Biochemist: The target is a bacterial CoA-binding domain-containing protein: MDIAKLLTTYKHIAIVGISEKPDRASHAVARYLIHAGYTIYPVNPTLSSVLGLECWPSLSDIPAEKRERIEIVNIFRKPQDVPPVVDEAIAIGAKTIWMQLGITNEAAAEKARKAGLDVVQNRCISVEHMHLVS

The starting binder is this nanobody, numbered sequentially: EVQLQESGGGLVQAGGSLRLSCAASGSIDDAFLIGWYRQAPGKQREVVAVIIGEDLINYVDSVKGRFTISRDNAKNTVYLQMNSLKPEDTAVYYCNVLDLETMKPSEWGKGTLVTVSS

Backbone model:
């Protein structure tokens, strides 16, 4: 499924590795997506809240009725730390793995594809969304 | 609302260099996304280079190693240094910023034309 179709089809996005610092890309991307009308599920084990939203330690820790809605798992993690997030995304039934700009892990991507997920690597979700509405 | 003015384009032979400037009407210290974009005749506008927050800089594959995006917050200016130019880099170049305060992108300016002759 192409990027334009992913962003118009899905509305529920987990942001794994979100920062509470306003000038970090993970924080700013989340703010953009909220403004664009997406439902955001923040994930960071060091935070209890961010952007006025409850923040969860992991995808698995999100209550079942919320995590079953998650469609895109957006990953702000070092490449070597991507595989555990992909494993959780598969386990909760997500539809898409989105590795942010500068982040790739081909082994994890292949695992997600074999499990039937769409995979985007090395792309900023906010930039791709801006292209759709501009 | 930040307004942007692009400059520095022109005609250059392949292999040459240009430095594009983007002057902002206000502070860009807190700009979430600072980007250079280009639009060739008959094509859609595409991203060239971006700075996201304070910690991400990236380029479209076709310009990696040749183009450098930078910012000078004291002058409210964004730059695109373009080296080893190729005819396929011919386009109107635009800058844009997304402000964290407003969460709105700047209006697109008129851009600056870069023509690379073979």
């Amino acid at each position: 499924m192409d990027i334009a179709k992913l962003l118009t089809t899905y509305k529920h996005i987990a942001i794994v590795g979100i920062s509470e610092k306003p000038d970090r890309a993970s924080h700013a991307v989340a703010r953009y997506l909220i403004h664009a009308g997406y439902t955001i599920y923040p994930v960071n084990p060091t935070l209890s809240s961010v952007l006025g939203l409850e923040c969860w330690p992991s995808l698995s820790d999100i209550p079942a009725e919320k995590r079953e809605r998650i469609e895109i798992v957006n990953i702000f993690r070092k490449p070597q730390d991507v595989p555990p997030v992909v494993d959780e995304a598969i386990a909760i039934g997500a539809k898409t793995i989105w590795m942010q700009l500068g982040i790739t892990n081909e082994a994890a991507a292949e695992k997600a594809r074999k499990a039937g997920l769409d995979v985007v690597q090395n792309r900023c979700i906010s930039v791709e969304h801006m292209h759709l509405v501009s | 609302e930040v307004q942007l003015q692009e400059s520095g384009g022109g005609l250059v032979q392949a292999g040459g260099s240009l430095r594009l400037s983007c002057a902002a009407s206000g502070s860009i210290d807190d700009a979430f996304l600072i980007g250079w974009y280009r639009q060739a005749p008959g094509k859609q506008r595409e991203v060239v280079a971006v700075i996201i927050g304070e910690d991400l800089i990236n380029y479209v594959d076709s310009v990696k190693g040749r183009f450098t995006i930078s910012r000078d917050n004291a002058k409210n200016t964004v730059y695109l240094q373009m080296n080893s130019l190729k005819p396929e880099d011919t386009a109107v170049y635009y800058c844009n910023v997304l402000d964290l305060e407003t969460m709105k992108p700047s209006e697109w300016g008129k851009g600056t034309l870069v023509t690379v002759s073979s």

Structural biologist: All structures and binding effects here are a model's predictions, presumably reasonable guesses but not measurements.

Biochemist: Tell me whether D55I, N58M and M103T affect binding. The binder's Asp55 forms a salt bridge with target Arg24, Asn58 hydrogen-bonds to target Asn122, and Met103 lies against target Arg31, Tyr32 and His35.

Structural biologist: They seem to: predicted binding weakens, and no reliable pose emerges. Losing the polar partnerships may hurt, but the mutations can't be separated.

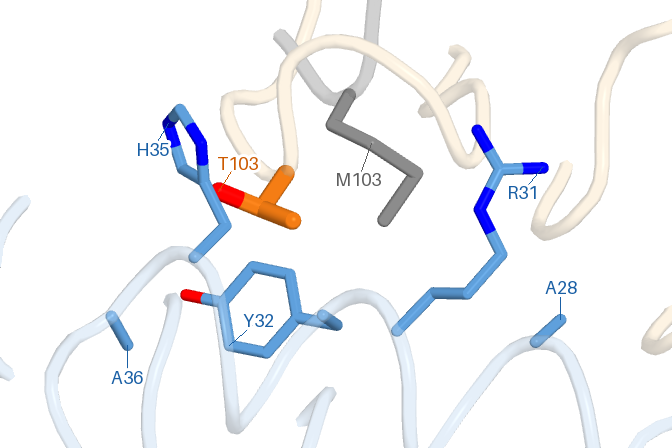
M103T overlaid on the earlier pose near target Arg31, Tyr32 and His35, with the old side chain gray, the new orange and the target blue. The close-ups each come from a single predicted structure, whose polar contacts are dashed; the description keeps to bonds found in a majority of the models.

Biochemist: Is a candidate with E54S and L98R predicted to bind better? Glu54 pairs backbones with target Asp23, bringing like charges together, while Leu98 rests on target Tyr32.

Structural biologist: No, predicted comparable, so the template stays. Ser54 adds hydrogen bonds to Asp23, while Arg98 leaves Tyr32 for target Met130. A gain and a loss may cancel.

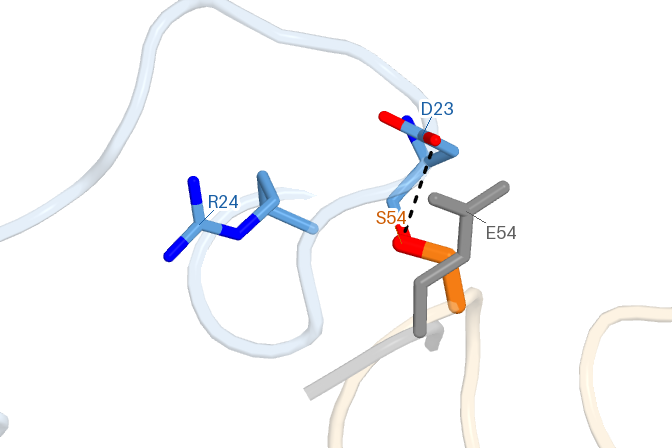
E54S beside target Asp23 and Arg24.

Biochemist: Are F32Y, I52L and D55E harmful or helpful? The binder's Phe32 contacts target Ala28, Val29, Tyr32 and Ser126, Ile52 meets target Ala25 and Cys124, and Asp55 holds target Arg24.

Structural biologist: Predicted harmful, with the binder's placement uncertain. All are conservative mutations, so exact shape may matter somewhere here.

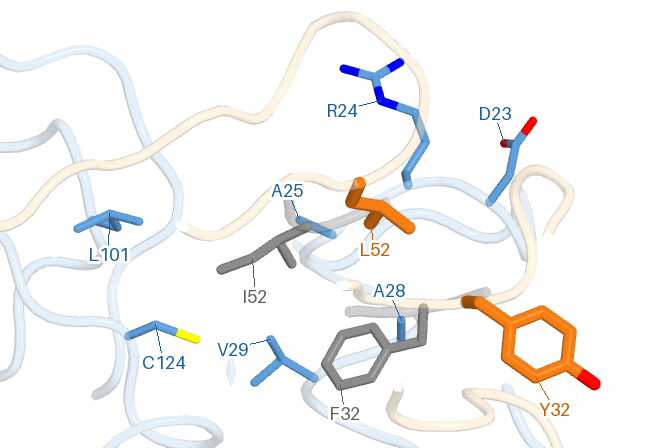
I52L and F32Y overlaid on the earlier pose near target Ala25, Ala28 and Cys124.

Biochemist: Tell me whether D30S with E54S affects binding. Asp30 has no stable contact, and Glu54 sits by target Asp23.

Structural biologist: It seems to: predicted binding improves, making this the template. Ser30 has no stable contact either, while Ser54 hydrogen-bonds to Asp23's side chain and backbone. Relieving charge repulsion plausibly helps, though neither mutation is isolated.

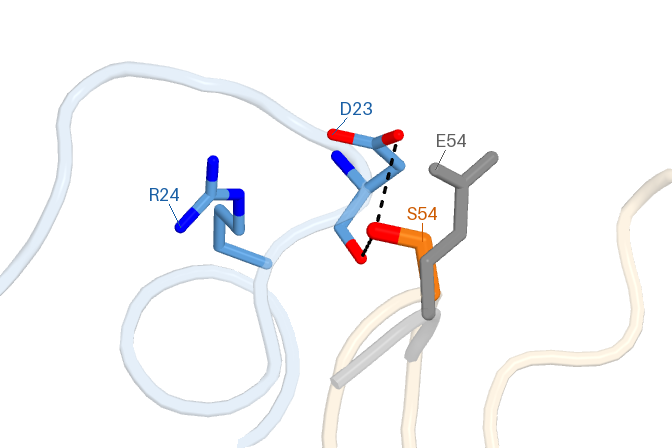
E54S near target Asp23 and Arg24.

Biochemist: Is L33I with N58I predicted to bind better? Leu33 touches target Val127, while Asn58 contacts target Leu101 and Asn122.

Structural biologist: No, predicted worse, with no dependable pose. Isoleucine branches close to the backbone and might fit either site poorly.

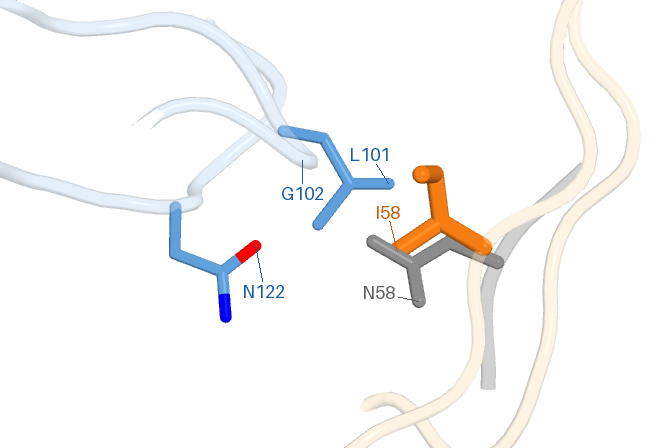
N58I beside target Leu101 and Asn122.

Biochemist: Do F32Q, G53H and D55Q harm or help? Phe32 leans on target Ala28 and Tyr32, Gly53 grazes target Asp23 and Ala25, and Asp55 pairs with target Arg24.

Structural biologist: They are predicted very harmful, and the arrangement is unresolved. Lost aromatic packing, crowding at 53 or the missing charge could each contribute.

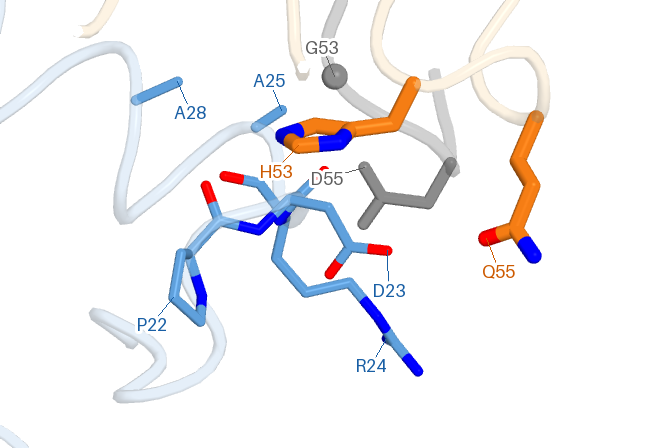
D55Q and G53H overlaid on the earlier pose near target Asp23, Arg24 and Ala25.

Biochemist: Tell me whether F32L alone, replacing that ring against target Ala28 and Tyr32, affects binding.

Structural biologist: It doesn't appear to in the prediction, so Phe32 stays. Leu32 keeps only the Ala28 contact, suggesting the ring is dispensable.

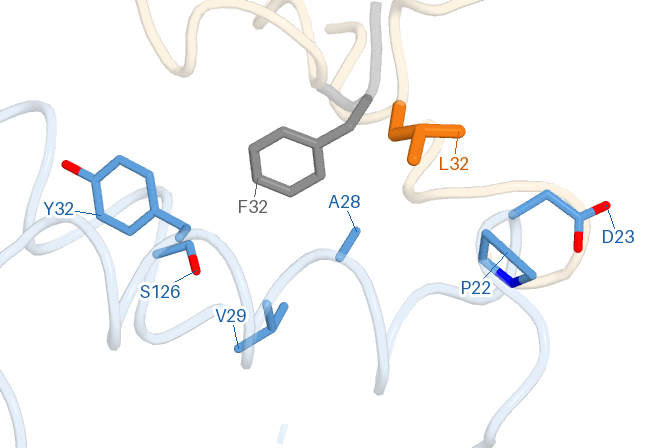
F32L near target Ala28 and Tyr32.

Biochemist: Is S54P with N96H predicted to bind better? Ser54 hydrogen-bonds to target Asp23, and Asn96 brushes target Met130.

Structural biologist: No, predicted far worse, without a trustworthy pose. Proline lacks both a hydroxyl and a backbone NH, which probably undermines the Asp23 bonds, though His96 may share the blame.

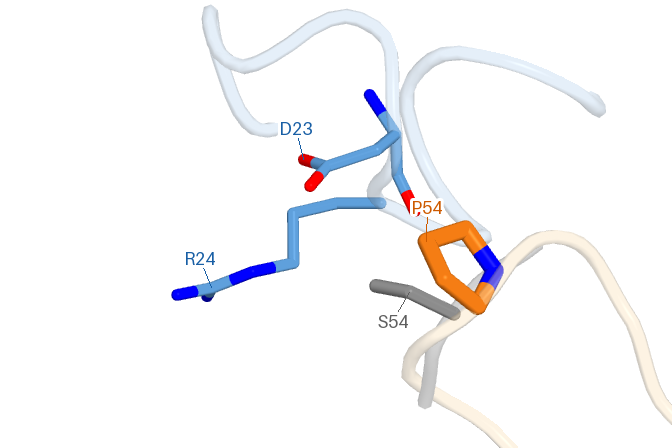
S54P beside target Asp23 and Arg24.

Biochemist: Are I52W and S54T harmful or helpful? Ile52 fits against target Ala25 and Cys124, near Ser54's bonds to target Asp23.

Structural biologist: Very harmful, by prediction, and the model cannot settle on a placement. Tryptophan may be too bulky, or threonine's extra methyl may disturb those bonds.

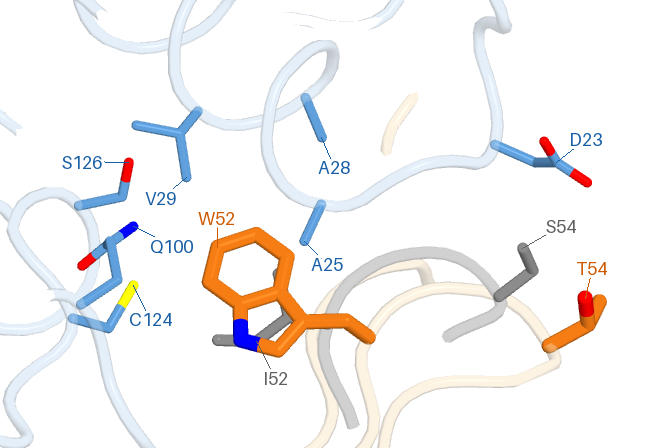
I52W and S54T near target Asp23, Ala25 and Cys124.

Biochemist: Tell me whether N58Y, M103G and P105R affect binding. Asn58 contacts target Leu101 and Asn122, Met103 covers target Arg31, Tyr32 and His35, and Pro105 meets target Met130.

Structural biologist: They seem to: predicted binding improves greatly, and this becomes the template. Tyr58 spans target Leu101 and Val127, while Gly103 and Arg105 only skim His35 and Met130. The binder's Leu100 gains Tyr32 packing and a backbone hydrogen bond to His35, and its Val47 meets target His131. Broader hydrophobic coverage and a resettled CDR3 loop may both contribute.

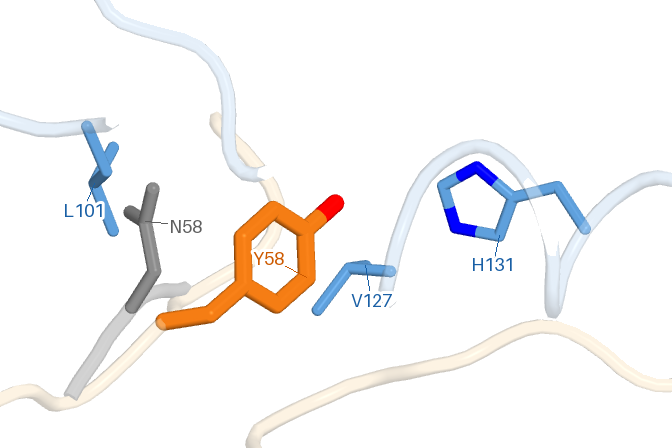
N58Y near target Leu101, Val127 and His131, with the old binder overlaid on the new pose.

Biochemist: Is Y58N with L100Y predicted to bind better? Tyr58 covers target Leu101 and Val127. Leu100 nestles against target Ala28, Arg31 and Tyr32, its backbone bonding to Arg31 and His35.

Structural biologist: No, predicted far worse. Asn58 loses Val127. Tyr100 hydrogen-bonds to target Pro22's backbone but gives up Tyr32 and both earlier bonds, probably a poor trade.

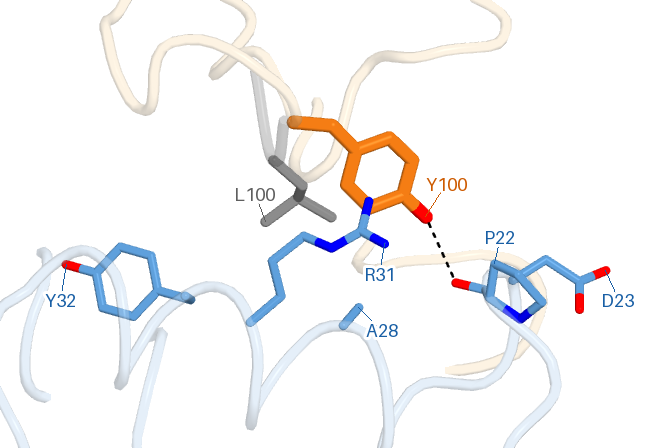
L100Y near target Pro22, Arg31 and Tyr32.

Biochemist: Is L100Y with R105T harmful or helpful? Leu100 has those same contacts, and Arg105 grazes target Met130.

Structural biologist: Predicted very harmful. Thr105 settles against Met130, but Tyr100 again loses Tyr32 and the backbone bonds. The ring may fit badly, though it isn't isolated.

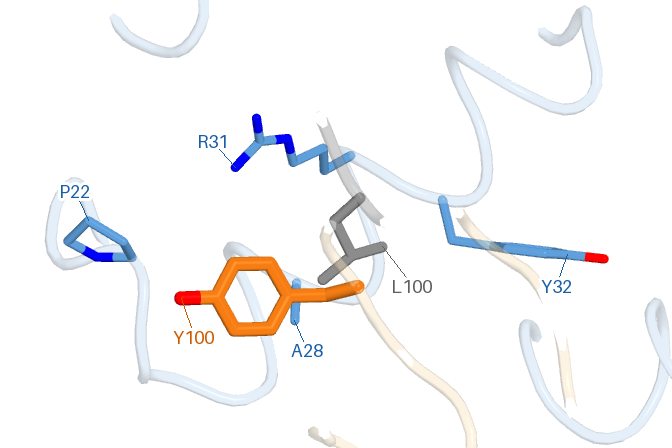
L100Y beside target Ala28, Arg31 and Tyr32.

Biochemist: Tell me whether S30D, L100Q and G103Y affect binding. Ser30 now touches target Asp23, Leu100 sits against the target's Arg31 helix, and Gly103 skims target His35.

Structural biologist: They seem to: predicted binding weakens sharply. Asp30 loses contact and Gln100 barely reaches target Pro22 and Arg31. Tyr103 meets target Tyr32 and His35, but the binder's Leu98 loses Tyr32. Weaker hydrophobic anchoring is one plausible cause.

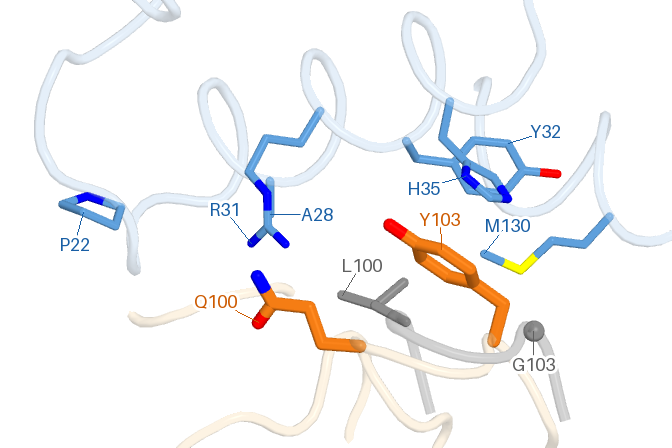
L100Q and G103Y near target Arg31, Tyr32 and His35, with the old binder overlaid on the new pose.

Biochemist: Is L100W alone, replacing the leucine against target Ala28, Arg31 and Tyr32, predicted to bind better?

Structural biologist: No, predicted far worse. Trp100 keeps only its packing and backbone bond with Arg31. The site apparently needs leucine's size and shape as well as hydrophobicity.

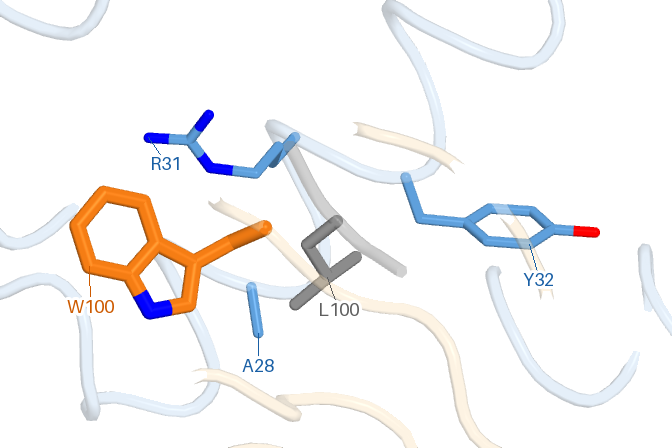
L100W beside target Ala28, Arg31 and Tyr32.

Biochemist: Is R105G harmful or helpful? Arg105 only brushes target Met130.

Structural biologist: Predicted very harmful. Gly105 makes no lasting contact, and Leu100's backbone bond to target His35 disappears. Arginine's direct contact doesn't explain so large a loss; perhaps glycine loosens CDR3.

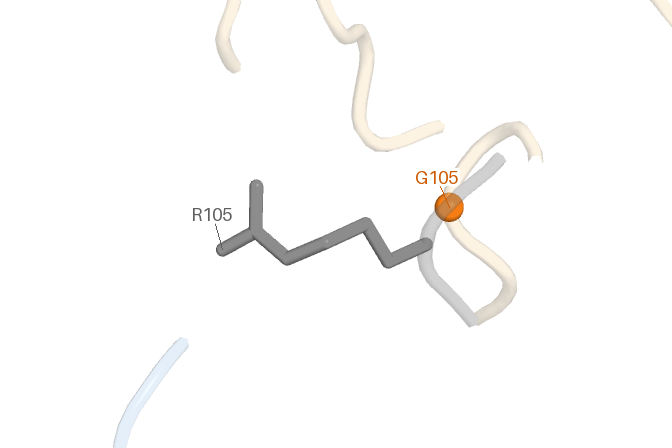
R105G, with the old binder overlaid on the new pose and no target residue close enough to draw.

Biochemist: Tell me whether Y58N and E101D affect binding. Tyr58 lies on target Leu101 and Val127, and the binder's Glu101 forms a salt bridge with target Arg31.

Structural biologist: They seem to: predicted binding weakens. Those contacts survive, and new ones include a salt bridge from the binder's Asp61 to target Arg123. However, Ile52 loses target Ala25 and Cys124, and Ser54 loses a bond to target Asp23, so CDR2 may sit less well.

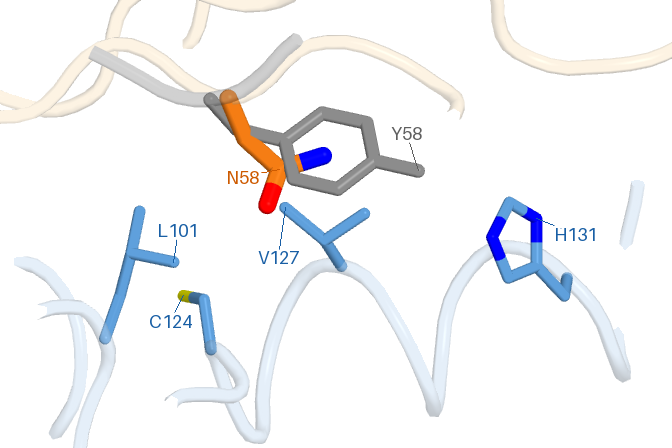
Y58N near target Leu101 and Val127.

Biochemist: Is L98F predicted to bind better? Leu98 rests on target Tyr32.

Structural biologist: Yes, predicted better, and it becomes the template. Phe98 keeps Tyr32 and reaches target His35, its broad ring probably suiting these two aromatic neighbors.

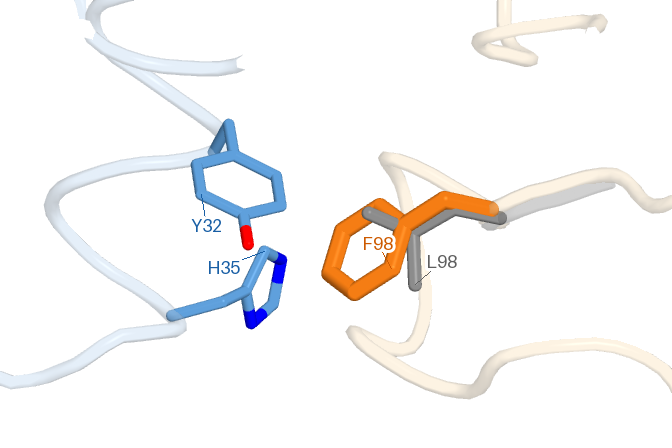
L98F beside target Tyr32 and His35.

Biochemist: Are I52A, S54T and L56V harmful or helpful? Ile52 contacts target Ala25 and Cys124, Ser54 bonds to target Asp23, and Leu56 meets target Ala25, Gln100 and Leu101.

Structural biologist: Predicted very harmful. Ala52 and Val56 hardly reach the target, Thr54 keeps only the backbone pairing, and Tyr58 loses target Leu101. Smaller side chains probably leave this patch underfilled, and threonine may add to the loss.

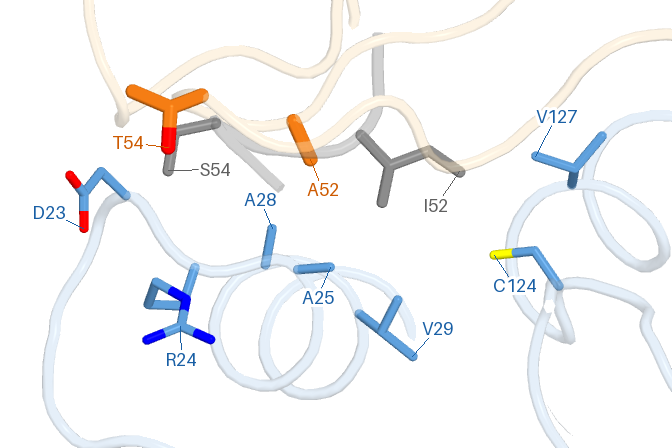
I52A and S54T near target Asp23, Ala25 and Cys124.

Biochemist: Which design comes out best, and what does this target want?

Structural biologist: The template carrying D30S, E54S, N58Y, L98F, M103G and P105R has a confidently modelled interface and is predicted to bind far better than the start: EVQLQESGGGLVQAGGSLRLSCAASGSIDSAFLIGWYRQAPGKQREVVAVIIGSDLIYYVDSVKGRFTISRDNAKNTVYLQMNSLKPEDTAVYYCNVFDLETGKRSEWGKGTLVTVSS

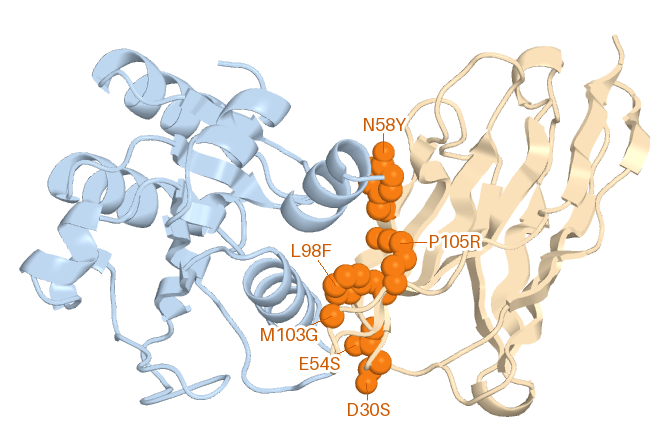
The final complex, with the target pale blue, the binder pale orange and the mutated side chains as orange spheres.

Structural biologist: In CDR2, the predictions favor a small hydrogen-bonding serine at 54 facing target Asp23, and aspartate at 55 for target Arg24. Around them, Ile52, Leu56 and Tyr58 give hydrophobic cover to target Ala25, Leu101, Cys124 and Val127. Most of this evidence comes from combined mutations.

In CDR3, single mutations support aromatic Phe98 against target Tyr32 and His35, leucine at 100 against the same helix, and Arg105 over glycine. Acidic Glu101 pairs with target Arg31.

The predictions argue against acids near target Asp23, proline or threonine at 54, resizing Ile52, replacing Asp55, and bulky or polar substitutes for Leu100.